The starting design was a 91-residue minibinder that rested two helices and the loop between them against a DUF952 domain protein from Agaricomycetes.

Target sequence: MTDSNIPIPRFVYKIVPSQPPSPLPYSLPLSALDAQDGFIHLSDASQVAKTADLFFADCEKVWLLQLDTEVVKIEGGYFVWAENLPGCVHLYGKEKDTWDGARLGEATIRDIKECTRRLGTENWVDNMRKQAEQGWLVDQCRSKASASVSRQ

Starting binder sequence: QDREEAFNLFKLAVYYVLEFGSFGYYSNRDQLLDSLIRQIRRRLDNKIDEEEAEEFKKEAIRLMERHKKTTDKKEKDDIKDELLDLGRAFI

All structures and binding outcomes described here were computed predictions, and none came from an experiment.

At the centre of the site lay the target's L54 and F55. The binder's L9, L12, A13 and L32 gathered around the leucine, while its Y16, Y25 and Y26 met the phenylalanine. On one flank, the binder's first helix reached target H41, N84 and L85. On the other, R38 and R43 of its second helix formed salt bridges with target D58 and D53, respectively.

## Mutant 1: L9K/Y26L/R42L

The triple mutation L9K/Y26L/R42L brought a large predicted loss. Binder L9 had touched target D53 and L54, while binder Y26 and R42 had hydrogen-bonded to the target backbone at L54 and G120. The mutant could not be placed reliably, and no single mutation could be blamed.

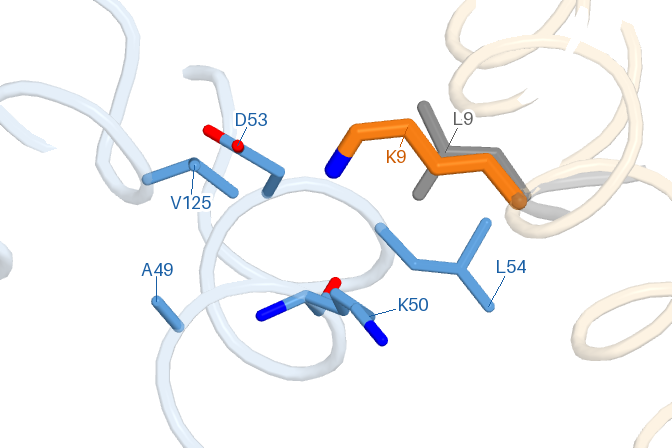
L9K overlaid on the earlier pose near target K50, D53 and L54, with the old side chain gray, the new one orange and target residues blue. In every panel, a dashed line is a polar contact in that particular model; a bond that most other predictions lack is treated as absent in the text.

## Mutant 2: Y25F

With Y25F, computed binding went down. This binder loop tyrosine had lain against target L33, F55 and F56 and hydrogen-bonded to target K14. Removing its hydroxyl plausibly cost that bond, although the mutant's position was too uncertain to confirm the cause.

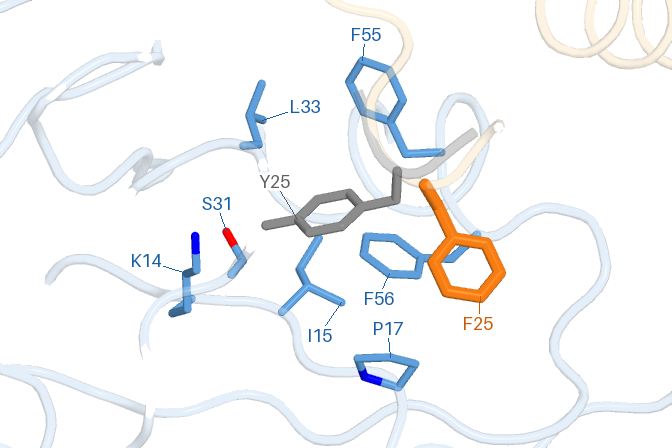
Y25F beside target K14, L33, F55 and F56.

## Mutant 3: G24Y

G24Y was predicted to be severely damaging. The binder's loop glycine had only grazed target L33 and F55, and no dependable pose emerged with tyrosine. The ring may have crowded the site, or the loop may have needed glycine's backbone freedom.

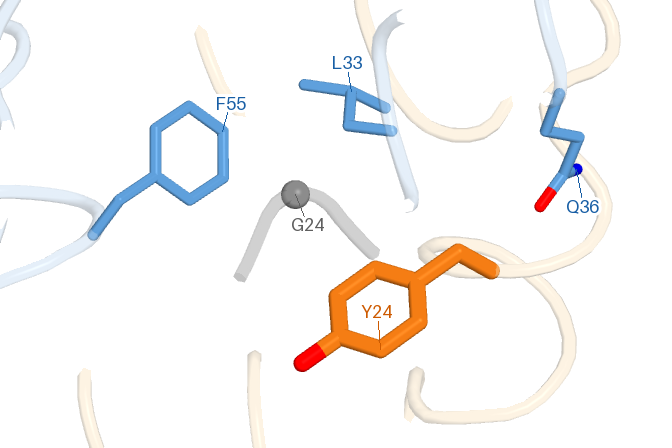
G24Y overlaid on the earlier pose near target L33, Q36 and F55.

## Mutant 4: Y15E

Y15E left computed binding about level and was not kept. Glutamate lay against target N84 and L85, as tyrosine had, suggesting that the starting design did not depend on a ring at this point on the first helix.

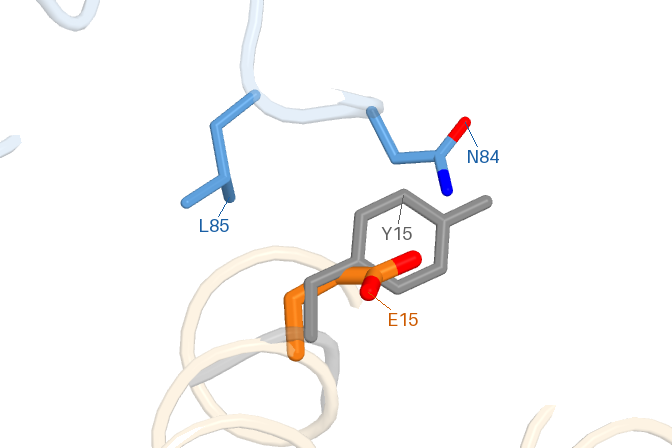
Y15E beside target N84 and L85.

## Mutant 5: Y16F

Y16F was predicted to be tolerated, with no clear change. Phenylalanine in the first helix still touched target H41 and F55, but the hydrogen bond to the histidine disappeared, as did the one from binder Y26 to the target backbone. Neither bond seemed essential here, and the starting design remained the best design so far.

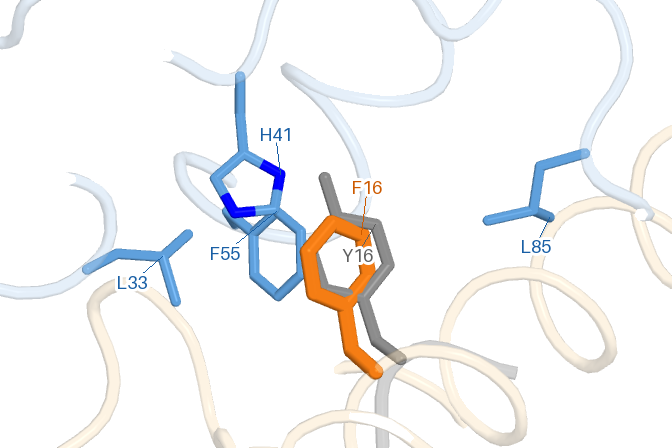
Y16F among target L33, H41, F55 and L85.

## Mutant 6: N8F

N8F produced a predicted gain and was carried forward. The asparagine, on the first helix, had made no lasting contact, whereas phenylalanine lay against target Q47 and K50. Both have methylene groups that a ring can cover, which probably extended the interface. Nearby, binder L12 picked up target F55 and L85, although some other contacts along the helix lapsed.

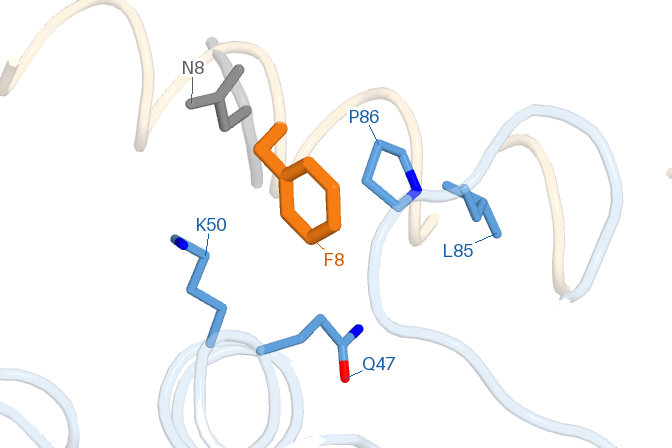
N8F near target Q47, K50, L85 and P86.

## Mutant 7: Y16T

Computed binding went up with Y16T, which joined N8F in the best design so far. Tyrosine had touched target L33, H41 and F55 in this background, and threonine kept only the last. Meanwhile binder Y15 regained target N84, and binder Q39 hydrogen-bonded to the backbone of target D53. The smaller side chain may have let both helices settle more comfortably.

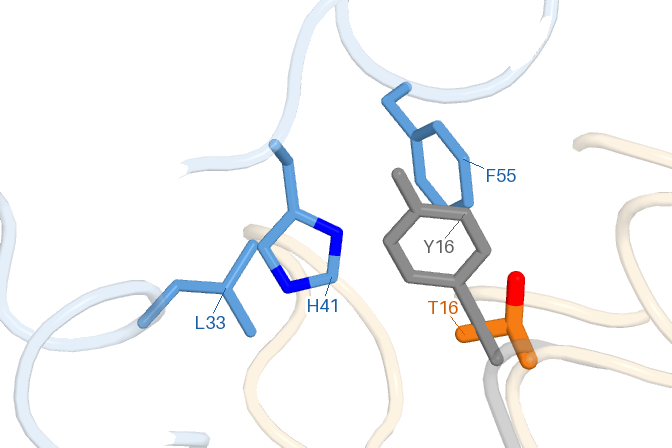
Y16T beside target L33, H41 and F55.

## Mutant 8: F8Y

F8Y was predicted to be advantageous and was retained. The ring stayed against target Q47 and K50, and the residue now also reached target L85 and P86, hydrogen-bonding to the proline's backbone. The added hydroxyl apparently tied a target loop to a ring already seated on a target helix.

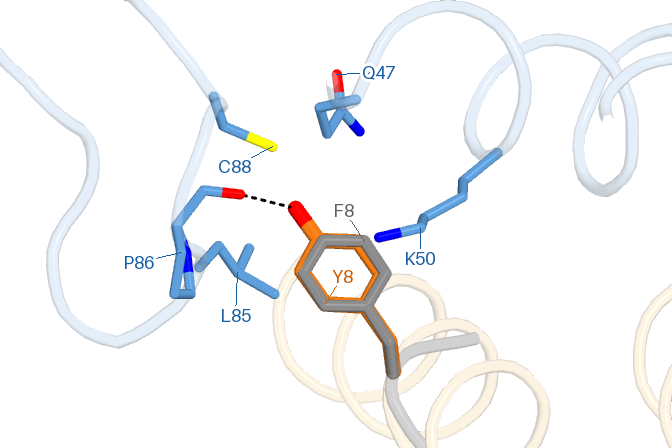
F8Y among target Q47, K50, L85 and P86.

## Mutant 9: Y15E

Y15E, now made alongside binder Y8 and T16, caused a large predicted loss and was dropped. Tyrosine had covered target N84 and L85, and the mutant had no trustworthy pose. Since the same mutation had been neutral earlier, the altered helix may have come to rely on this ring.

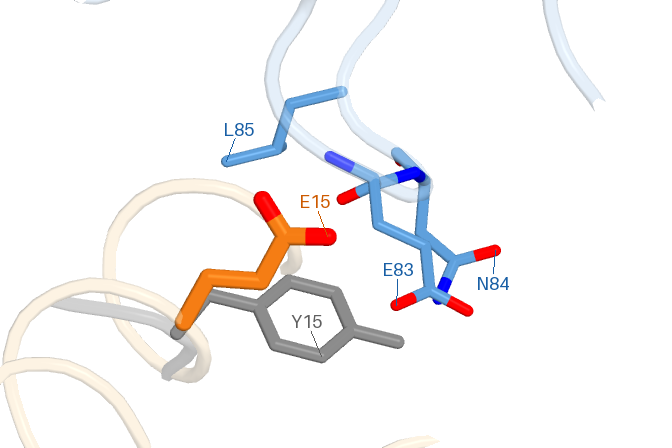
Y15E overlaid on the earlier pose near target E83, N84 and L85.

## Mutant 10: F20H

F20H made little difference to computed binding and was set aside. Phenylalanine, late in the first helix, had touched target F39, H41 and H90. Histidine gave up the last and hydrogen-bonded to target D37, while its backbone bonded to target Q36. New polar contacts may simply have balanced lost nonpolar burial.

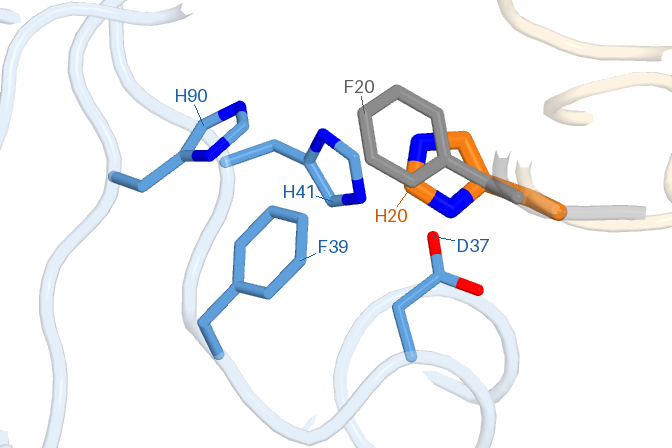
F20H near target D37, F39, H41 and H90.

## Mutant 11: R43Y

R43Y was predicted to be neutral and was not adopted. On the second helix, a salt bridge to target D53 gave way to a hydrogen bond and close contact with the same aspartate. Binder E5 gained a salt bridge to target K50, while binder Q39 lost its bond to the target backbone, in what looked like an even exchange.

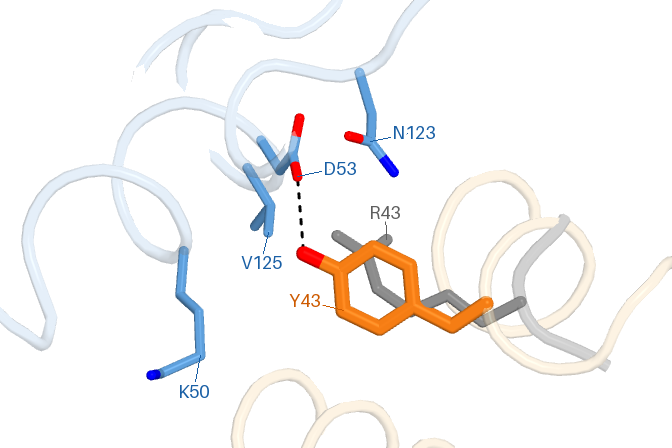
R43Y near target K50, D53, N123 and V125.

## Mutant 12: K11M/S22H/R43Y

Together, K11M/S22H/R43Y raised computed binding, giving a new best design so far. In the binder loop, serine had hardly reached the target, but histidine lay against target L33 and D37 and hydrogen-bonded to the aspartate. Binder Y43 bonded to target D53 and touched target V125, while binder M11 gave up lysine's bond to the backbone of target N84. With R43Y neutral alone, S22H was a plausible contributor, but no mutant isolated it.

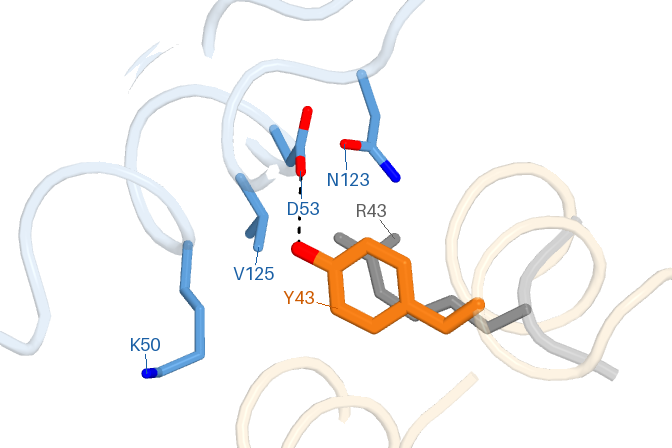
R43Y in the triple mutant, near target D53, N123 and V125.

## Mutant 13: Y25P

Computed binding held steady with Y25P, and the mutation was not taken up. Tyrosine had touched target L33 and F56, whereas proline met target F55. Unlike the tyrosine replaced in Y25F, this one had no bond to target K14 to lose, which may explain why its removal was tolerated.

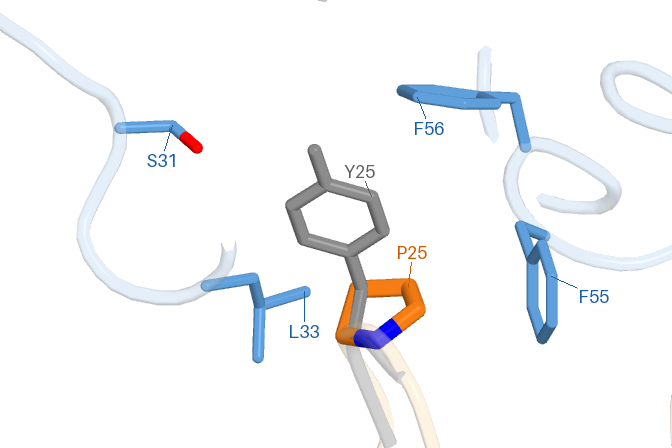
Y25P beside target L33, F55 and F56.

## Mutant 14: F20H/Y25P/S35T

F20H/Y25P/S35T gave a predicted gain, and all three mutations were kept. Binder H20 touched target D37, F39 and H41, as phenylalanine had in this background, and binder P25 again met target F55. On the second helix, T35 lost serine's hydrogen bond to the backbone of target L54, but binder Q39 recovered its bond to the backbone of target D53, and binder R42 reached target G120. F20H and Y25P had each been neutral alone, so either S35T or the combination may have improved the fit.

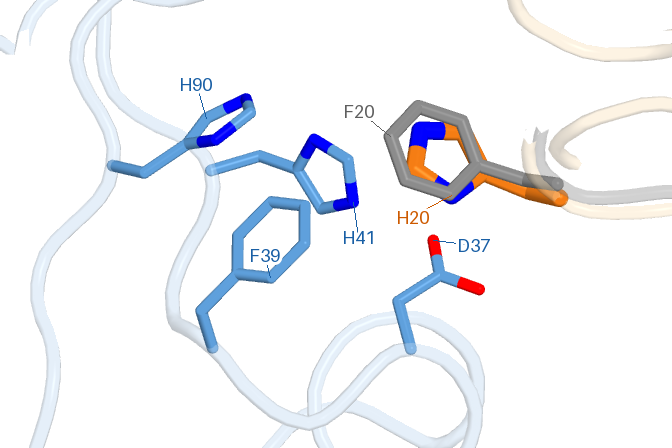
F20H in the triple mutant, near target D37, F39 and H41.

## Mutant 15: Y8R/G24F/P25A

Computed binding fell steeply with Y8R/G24F/P25A, and the set was discarded. Binder R8 hydrogen-bonded to target S46, Q47 and the P86 backbone, but brought a positive charge close to target K50. Binder F24 lay against target L33, F55 and F56, while binder A25 only brushed the target. Binder H20 gained a bond to target D37 but left target F39 and H41, and binder H22 lost its own bond to that aspartate. Charge repulsion, a displaced loop or both could have outweighed the new contacts.

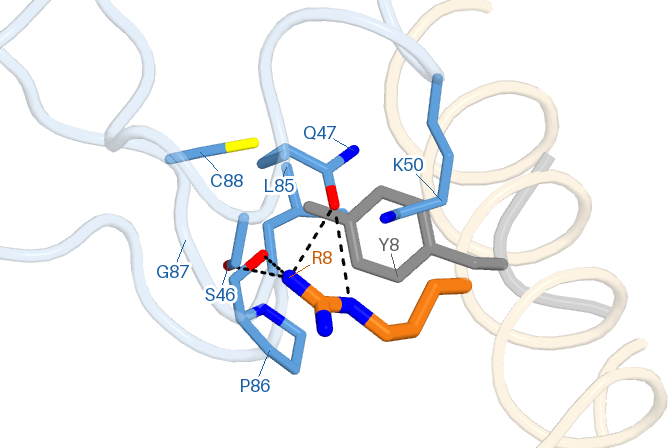
Y8R near target S46, Q47, K50 and P86.

## Mutant 16: A13E

A13E was predicted to be highly damaging and was not kept. The alanine, on the first helix, had made light contact with target L54, and the mutant could not be positioned with confidence. A larger, charged side chain probably fitted poorly beside the hydrophobic centre, where shedding its water would be costly.

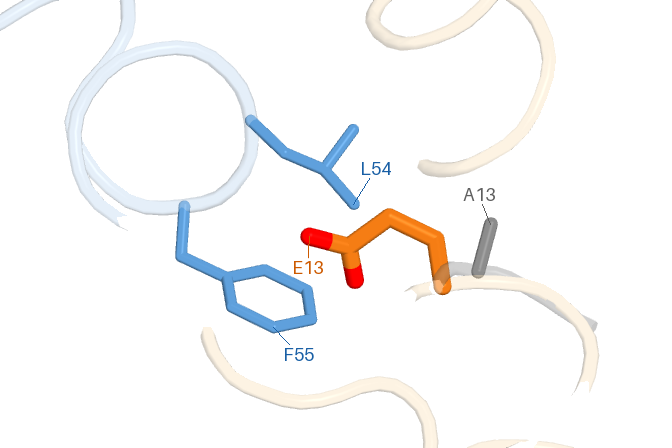
A13E overlaid on the earlier pose near target L54 and F55.

## The final design and the target's preferences

Mutant 14 was the best design overall, with a confidently modelled interface and far better computed binding than the start. It carried N8Y/K11M/Y16T/F20H/S22H/Y25P/S35T/R43Y.

Final binder sequence: QDREEAFYLFMLAVYTVLEHGHFGPYSNRDQLLDTLIRQIRRYLDNKIDEEEAEEFKKEAIRLMERHKKTTDKKEKDDIKDELLDLGRAFI

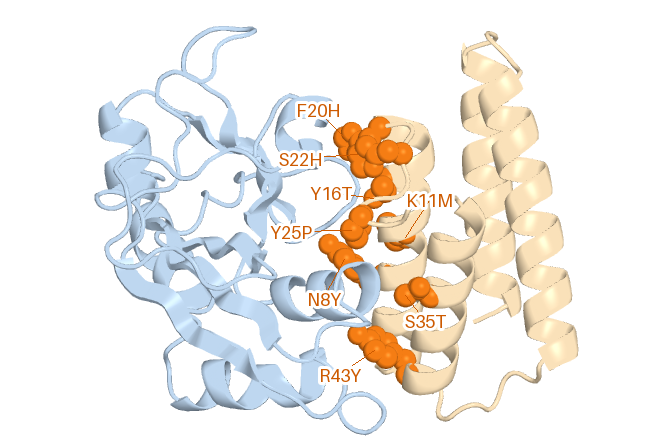
The final complex, with the target pale blue, the binder pale orange and side chains that differ from the start as orange spheres.

The predictions favored a largely nonpolar cover over target L54 and F55, supplied by binder L12, P25, Y26, L32 and L36, with threonine preferred to tyrosine at position 16. They favored tyrosine at binder position 8, spanning target Q47, K50 and P86, and in the reshaped helix they favored keeping Y15 against target N84 and L85. At the rim, the preferred design offered polar partners to the target's aspartates: binder H22 to D37, binder Q39 and Y43 to D53, and binder R38 to D58, although none was shown to give a gain alone. Binder position 20 accepted phenylalanine or histidine, and position 43 arginine or tyrosine.

The predictions disfavored glutamate at binder position 13 and a bulky ring in place of binder G24. Positive charges at binder positions 8 and 9, near target K50, also looked best avoided, though each was tried only alongside other mutations.